Researcher: The target is ketosteroid isomerase from the Bacteroidota/Chlorobiota group, possibly just one domain: MCIRDRYMTVALGCDFGKMRQMVHQQYSYTGGDGQRREGPEVSTQTAEMYTNAFPDLKFEIKRMHSIGDTVVTEFIAHGTHRGELMGIEPTNRMVSVPVCNITEFRDEKIYSEREYFDNLLLMQQLGVEVGHAHA

The starting binder is a nanobody, numbered sequentially along its chain: QVQLQESGGGLVQPGGSLRLSCAASGSTARFYYMGWYRQDPGKGRELVALIYDNGIILYAGSVKGRFTISRDNAKNTVYLEMSSLKPEDTAVYYCNAAHPKGYFITERFWGQGTQVTVSS

Structure prediction before any mutation:
């Protein structure tokens, strides 16, 4: 519980060297696209992407549950879209997106993170709509 | 050495149509995404439409239903079909393309822009 809170604070502070010290060498991340990605560098690259897009990013923790080496964190991610996000130029819109994060620890390090949130809600808050490729 | 060249801009009456094209040169790899952006004087660039290499398409809400993006991967070219044009669509339109540089970080390339003017 303390380790998870500390990690979130370090990530928001963009201390990527400290983040690397807190994650396991076999760290993996599964995010909004459902794809599992491996390597401790994924933690810092993920944080860099979101903090660049939302420099005022903050987390409003709603619940934390600990079961063994697993912590489930429910929070609201708040931010203002000030930097490029995966091809979306800054919209200057504010976002508030509920997130569920499942963190697993091994050897007192963060071994894995799985994050769940509504990507459609995020796109709608940015004023962007998903289109269809016409056949 | 990637270069993007837009074409197809011009003057059109309200309700009219235009087709923008953007050809990329100087790269043999497929782009992770290609897209169209526009800029009003004194404002930042805003997304108009974006197409990823996996076929996912995004539109600004203001243009959905009126604009259609497509790409030809063999020609490294992206297109924007614009219909039902309004005076509010007047802007410089920029082509953008991106290669992966890291896991979530991309290298982005921009065209010089093409003017679209919708006016009586």
């Amino acid at each position: 519980m303390c380790i998870r809170d500390r990690y979130m604070t370090v990530a928001l502070g963009c201390d990527f060297g400290k983040m690397r010290q807190m994650v396991h060498q076999q760290y993996s991340y599964t995010g909004g696209d459902g794809q599992r990605r491996e390597g401790p560098e994924v933690s810092t690259q993920t944080a860099e992407m979101y903090t660049n897009a939302f420099p005022d990013l903050k987390f409003e923790i709603k619940r934390m549950h600990s079961i063994g080496d697993t912590v489930v964190t429910e929070f609201i991610a708040h931010g203002t879209h000030r930097g490029e996000l995966m091809g979306i130029e800054p919209t200057n819109r504010m976002v508030s997106v509920p997130v569920c994060n499942i963190t697993e620890f091994r050897d007192e390090k963060i071994y894995s993170e799985r994050e769940y949130f509504d990507n459609l809600l995020l796109m709608q808050q940015l004023g962007v709509e998903v289109g269809h490729a016409h056949a | 050495q990637v270069q993007l060249q837009e074409s197809g801009g011009g003057l059109v009456q309200p309700g009219g149509s235009l087709r923008l094209s953007c050809a990329a040169s100087g790269s043999t790899a497929r782009f992770y995404y290609m897209g169209w952006y526009r800029q009003d004087p004194g404002k930042g660039r805003e997304l108009v439409a974006l197409i990823y290499d996996n076929g996912i398409i995004l539109y600004a809400g203001s243009v959905k239903g009126r604009f259609t993006i497509s790409r030809d991967n063999a020609k490294n070219t992206v297109y924007l079909e614009m219909s039902s044009l309004k005076p509010e669509d007047t802007a410089v339109y920029y082509c953008n393309a991106a290669h992966p540089k890291g896991y979530f970080i991309t290298e982005r390339f921009w065209g010089q822009g093409t003017q679209v003017t919708v006016s009586s």

Where does it sit?

Modeller: Across a target helix bearing Glu41, Gln45 and Met49, the loop from Glu84 to Glu89, and the strand from Val128 to His132. All structures and outcomes here are computed, not measured.

Researcher: The first step is Ile57Leu/Tyr103His. In CDR2, Ile57 touches target Gly131 and Ala133; in CDR3, Tyr103 meets target Arg37, Val42 and Gln45. Is it a predicted upgrade?

Modeller: Yes, an upgrade, and the new baseline. Leu57 also reaches target His132, while the smaller His103 ring adds a hydrogen bond to target Glu41. Either could explain the gain.

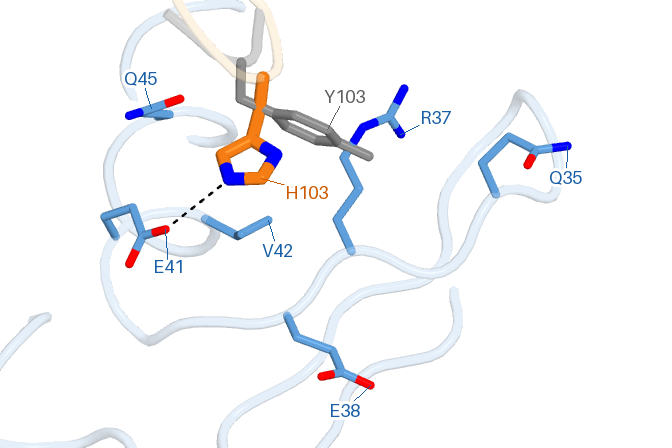
Tyr103His near target Arg37, Glu41 and Gln45, with the old side chain gray, the new orange and target residues blue. In every panel, a dashed line is a polar contact in that particular model; the text goes by what most predictions agree on, which may be fewer bonds.

Researcher: Leu50 in CDR2 rests on target Gly87, and Ile105 in CDR3 grazes target Gln45. Tighter or looser predicted binding after Leu50Tyr/Ile105Pro?

Modeller: Much looser, with no reliable docking. Tyrosine may crowd the target loop, or proline may distort CDR3.

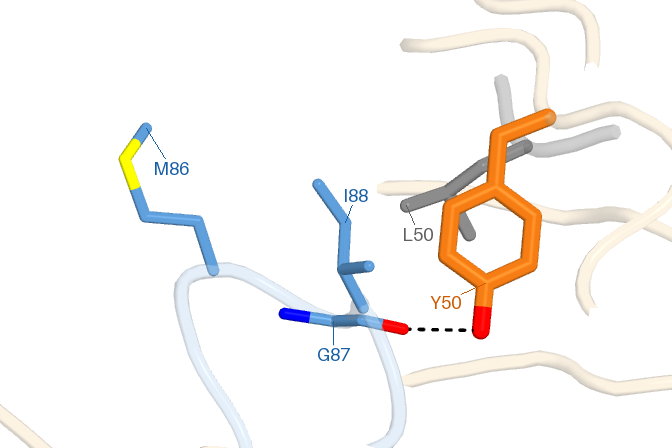
Leu50Tyr beside target Met86, Gly87 and Ile88.

Researcher: Give a verdict on Ile51Val/Tyr52Met. In CDR2, Ile51 brushes target Ala133 and Tyr52 hydrogen-bonds to the backbone of target Met86.

Modeller: Predicted binding is about the same, so the baseline stays. Neither replacement holds a contact, suggesting that this hydrogen bond is dispensable.

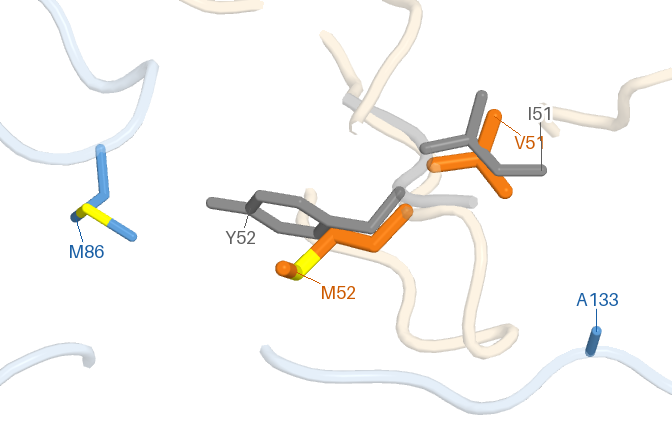
Ile51Val/Tyr52Met with target Met86 and Ala133.

Researcher: Is Leu50His/His103Ile an upgrade? Leu50 lies on target Gly87, and His103 bonds to target Glu41 and Gln45.

Modeller: No, a predicted downgrade. His50 adds contact with target Ile88, but Ile103 loses both hydrogen bonds, which may outweigh that.

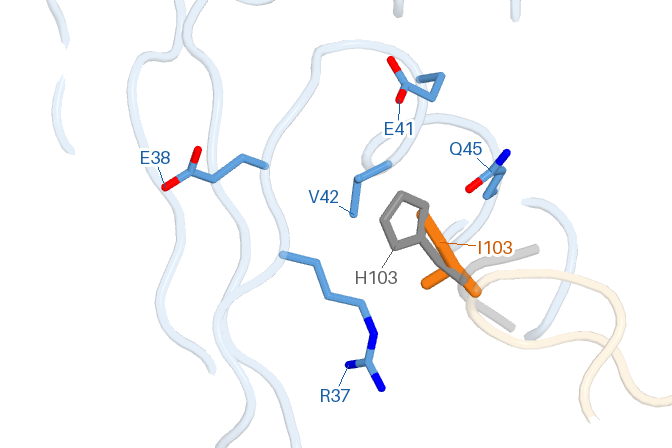
His103Ile near target Arg37, Glu41 and Gln45.

Researcher: Tyr33 in CDR1 touches target Met86 and Gly87. Phe104 in CDR3 nestles among target Tyr29, Arg37, Val42, Gln45, Thr46 and Met49. Tighter or looser after Tyr33His/Phe104Ser?

Modeller: Far looser in the prediction, which finds no convincing placement. Serine probably cannot fill the space the phenyl ring occupies, though His33 may contribute.

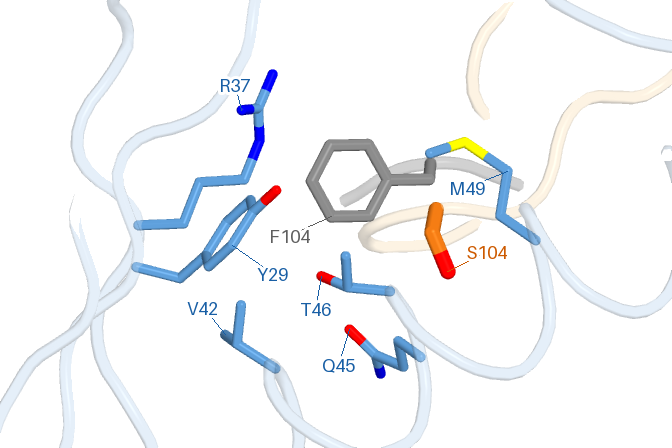
Phe104Ser among target Tyr29, Val42, Thr46 and Met49.

Researcher: Your verdict on Gly55Ala/Leu58Pro in CDR2? Gly55 pairs backbones with target Ala133, and Leu58 contacts target Ile88, Val128 and Val130.

Modeller: Much looser predicted binding, with the pose uncertain. Proline lacks a backbone NH and restricts the chain, so it plausibly disrupts the strand lying along the target.

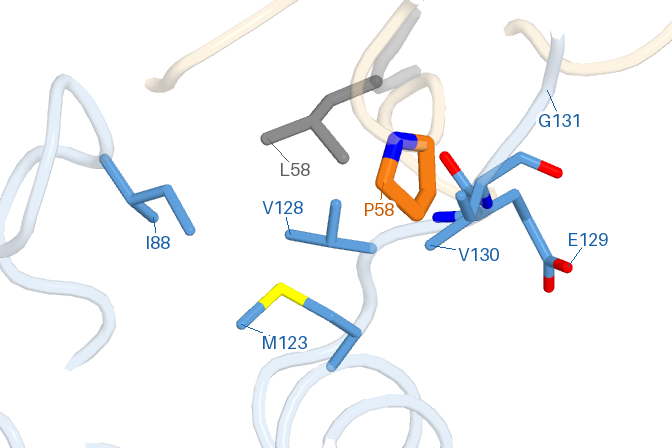
Leu58Pro, overlaid on the earlier pose, near target Ile88, Val128 and Val130.

Researcher: Is Leu50Gly/Leu58Met an upgrade? These leucines cover target Gly87 and that same hydrophobic patch, respectively.

Modeller: No, a large predicted downgrade, without a trustworthy pose. Glycine may leave a cavity, and flexible methionine may fit the patch less snugly.

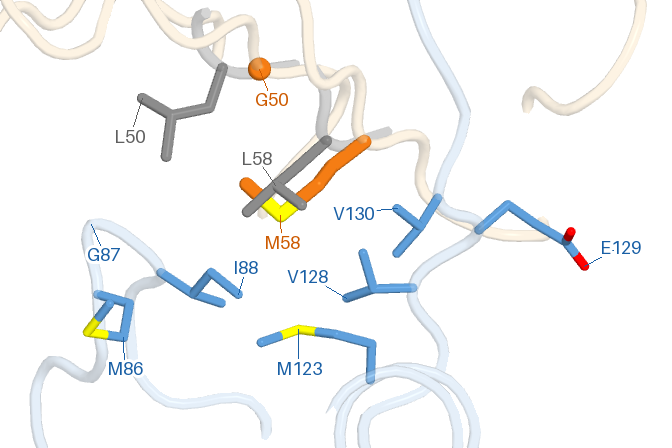
Leu50Gly/Leu58Met near target Gly87, Ile88, Val128 and Val130.

Researcher: Tyr32 in CDR1 leans on target Met86, while Ile56 in CDR2 skims target Val130 to His132. Tighter or looser after Tyr32Thr/Ile56Met?

Modeller: Looser, as modelled. Met56 settles against target Val130 and Thr32 has no stable partner, but the contacts do not establish the cause.

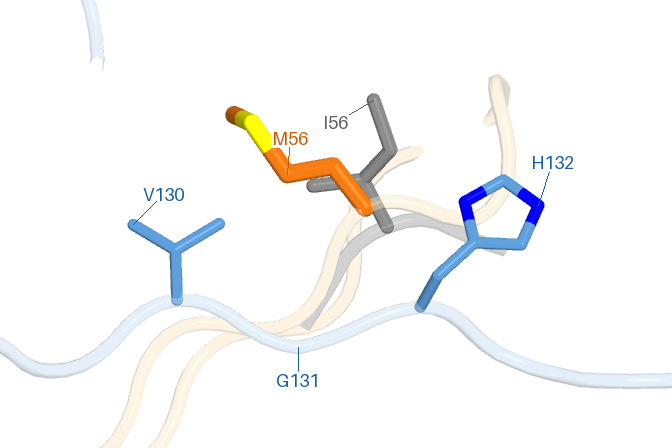
Ile56Met beside target Val130, Gly131 and His132.

Researcher: Give a verdict on Arg30Pro/Ile105Arg. Arg30 in CDR1 has no lasting contact, and Ile105 only grazes target Gln45.

Modeller: Predicted tighter, so both mutations join the baseline. Arg105 forms a salt bridge with target Glu48, a plausible benefit on this acidic helix. Pro30 makes no steady contact but might stiffen its loop.

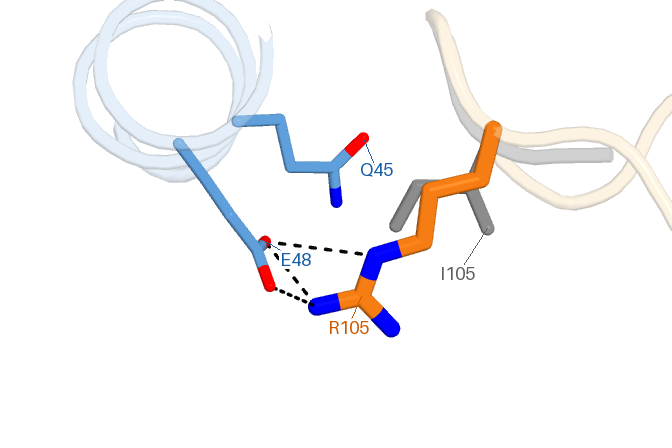
Ile105Arg near target Gln45 and Glu48.

Researcher: Is Tyr33Gln/Phe104Ser an upgrade? Tyr33 now touches just target Gly87, and Phe104 still sits between the helix and target Tyr29.

Modeller: No, a large predicted downgrade. Gln33 hydrogen-bonds to the backbone of target Gly87, but Ser104 retains only target Met49. Lost aromatic packing is the likely cost, although both serine variants also change binder position 33.

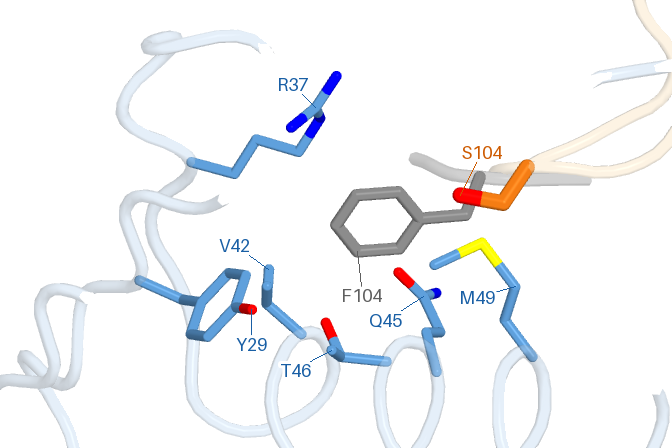
Phe104Ser with target Tyr29, Gln45 and Met49.

Researcher: Tighter or looser after Gly55Leu/His103Lys? Gly55 bonds to the backbone of target Ala133, and His103 to target Glu41 and Gln45.

Modeller: Predicted looser. Leu55 keeps its backbone bond and adds packing, and Lys103 makes a salt bridge with target Glu41. The contacts don't explain the decline; immobilizing lysine or replacing a turn glycine could carry a cost.

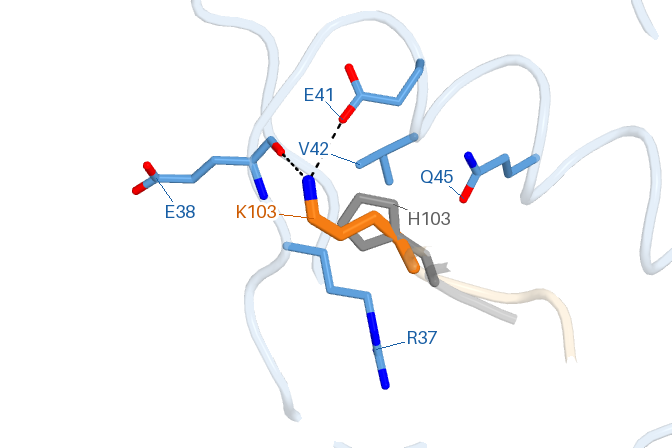
His103Lys near target Arg37, Glu38 and Glu41.

Researcher: Your verdict on Tyr52Ile/Tyr59Asn? These CDR2 tyrosines bond to the backbones of target Met86 and Glu129, respectively.

Modeller: Far looser predicted binding. Asn59 preserves its backbone bond, Ile52 makes no steady contact, and binder Tyr37 and Leu50 stop packing against target Gly87. Since the earlier Met52 variant tolerates losing the tyrosine bond, I suspect a wider shift in fit.

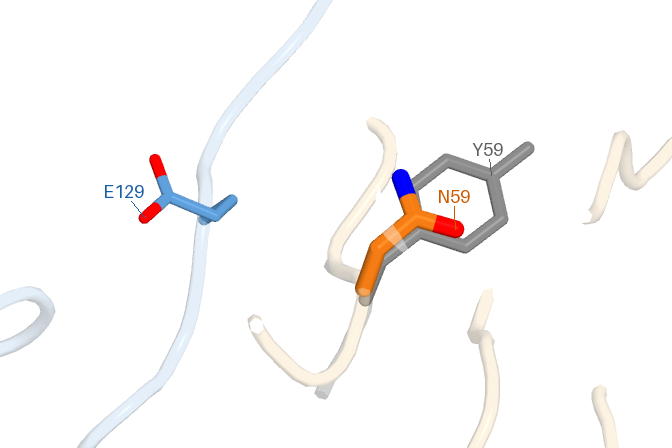
Tyr59Asn beside target Glu129.

Researcher: Tyr32 now only brushes target Met86, and His99 in CDR3 has no regular partner. Is Tyr32Leu/His99Tyr an upgrade?

Modeller: Yes, a predicted upgrade, and it becomes the baseline. Neither new residue steadily touches the target, so contacts offer no explanation. The effect might lie in loop shape.

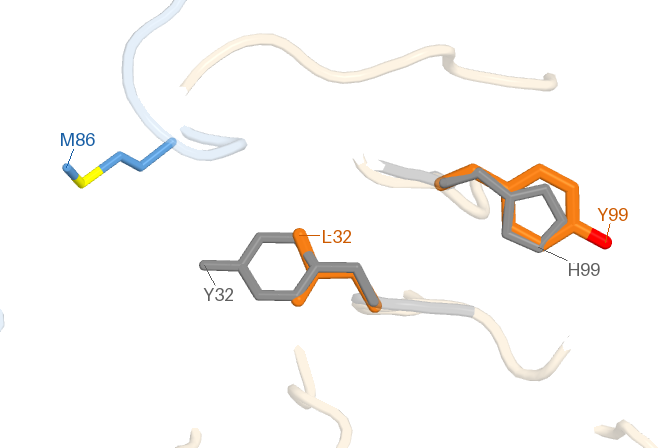
Tyr32Leu/His99Tyr with target Met86.

Researcher: Ala29 in CDR1 has no steady contact, while His103 bonds to target Glu41 and Gln45. Tighter or looser after Ala29Ser/His103Asp?

Modeller: Looser, by prediction. Ser29 stays uninvolved. Asp103 gains a salt bridge with target Arg37 but loses both hydrogen bonds, and its charge may clash with target Glu41.

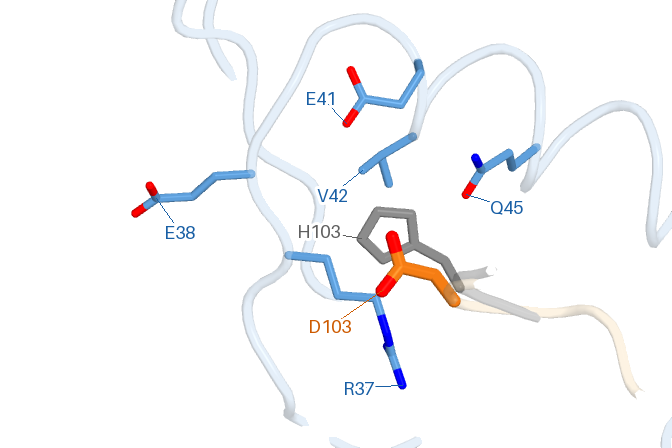
His103Asp near target Arg37 and Glu41.

Researcher: Give a verdict on His103Met/Arg105Lys. His103 has those same bonds, and Arg105 now hardly reaches target Glu48.

Modeller: Predicted much looser. Lys105 makes the salt bridge with target Glu48, but Met103 forms no hydrogen bonds, and binder Phe104 slips off target Tyr29 and Val42. Histidine may help seat its neighbor.

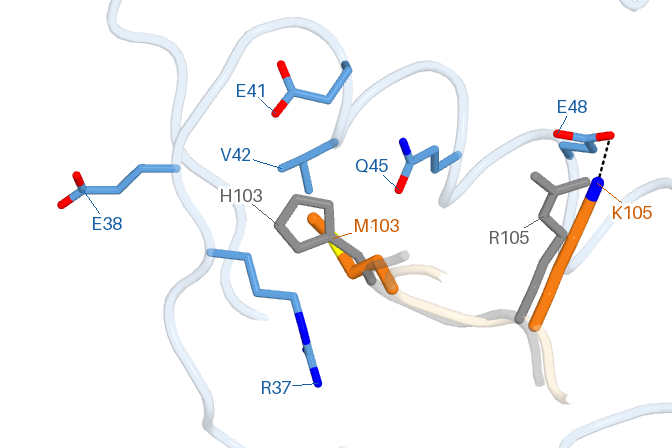
His103Met/Arg105Lys near target Glu41, Gln45 and Glu48.

Researcher: Is Leu57Ile/Arg108Tyr an upgrade? Leu57 lies along target Gly131 to Ala133. Arg108 in CDR3 touches target Glu84 and forms a salt bridge with target Glu89.

Modeller: No, a large predicted downgrade. Ile57 keeps the backbone bond to target Gly131 but packs less, Tyr108 holds no contact, and binder His103 loses its hydrogen bonds. Removing the positive charge beside two glutamates probably hurts, though the reversion at 57 may too.

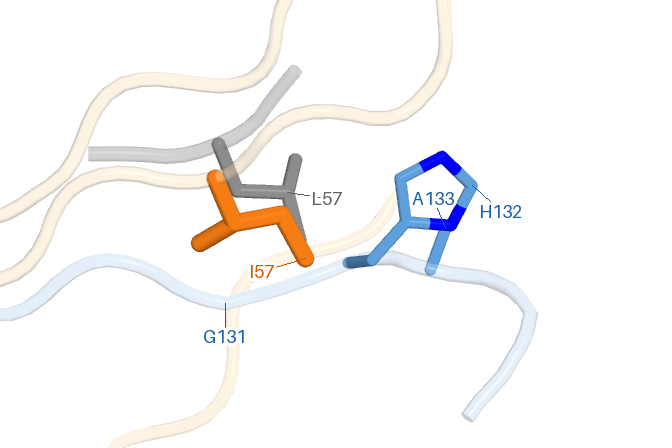
Leu57Ile beside target Gly131, His132 and Ala133.

Researcher: Asn54 in CDR2 has a backbone hydrogen bond with target His132, and Phe104 occupies its usual site. Tighter or looser after Asn54Leu/Phe104Tyr?

Modeller: Looser in the model. Leu54 loses that bond. Tyr104 hydrogen-bonds to target Thr46 but leaves target Tyr29 and Val42, so its hydroxyl may displace the ring.

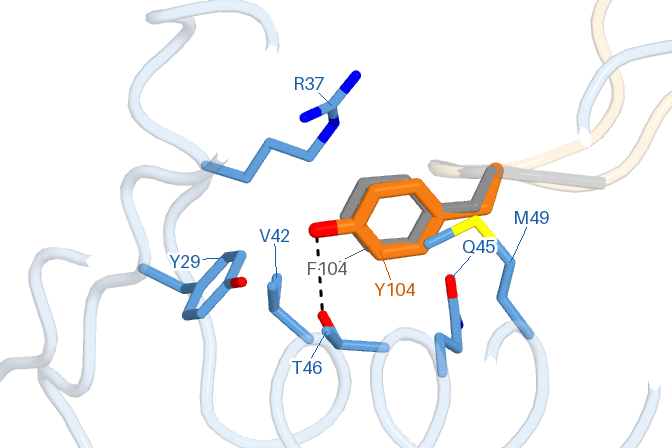
Phe104Tyr among target Tyr29, Val42 and Thr46.

Researcher: Which design is best overall?

Modeller: The one carrying Arg30Pro/Tyr32Leu/Ile57Leu/His99Tyr/Tyr103His/Ile105Arg, which has a confidently modelled interface and is predicted to bind far better than the start: QVQLQESGGGLVQPGGSLRLSCAASGSTAPFLYMGWYRQDPGKGRELVALIYDNGILLYAGSVKGRFTISRDNAKNTVYLEMSSLKPEDTAVYYCNAAYPKGHFRTERFWGQGTQVTVSS

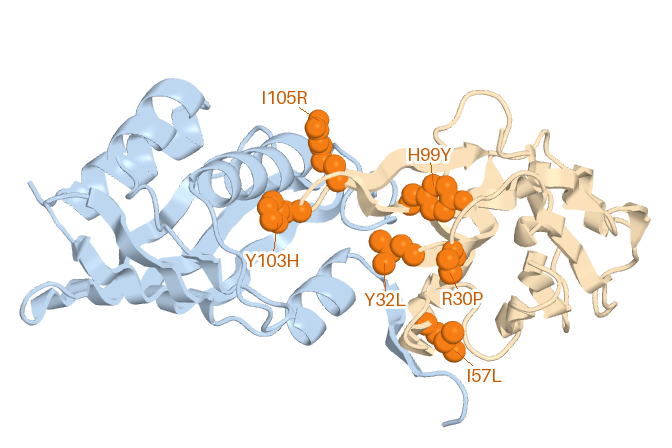
The final complex, with the target pale blue, the binder pale orange and side chains that differ from the start as orange spheres.

Researcher: What does this target want from a binder?

Modeller: Mutations come in pairs, so individual preferences are inferred. At the target helix, the predictions favor phenylalanine at binder position 104 and histidine at 103, hydrogen-bonding to target Glu41 and Gln45. Along the target strand, they favor an intact CDR2 backbone pairing with Glu129, Gly131 and Ala133, with binder Leu57 alongside and Leu58 on the hydrophobic patch. At the target loop, they favor binder Tyr33, Tyr37 and Leu50 around Gly87, and binder Arg108 opposite Glu89.

They argue against proline in the paired strand, a small polar residue at binder position 104, a much larger or smaller one at 50, and trading away His103, even for a salt bridge.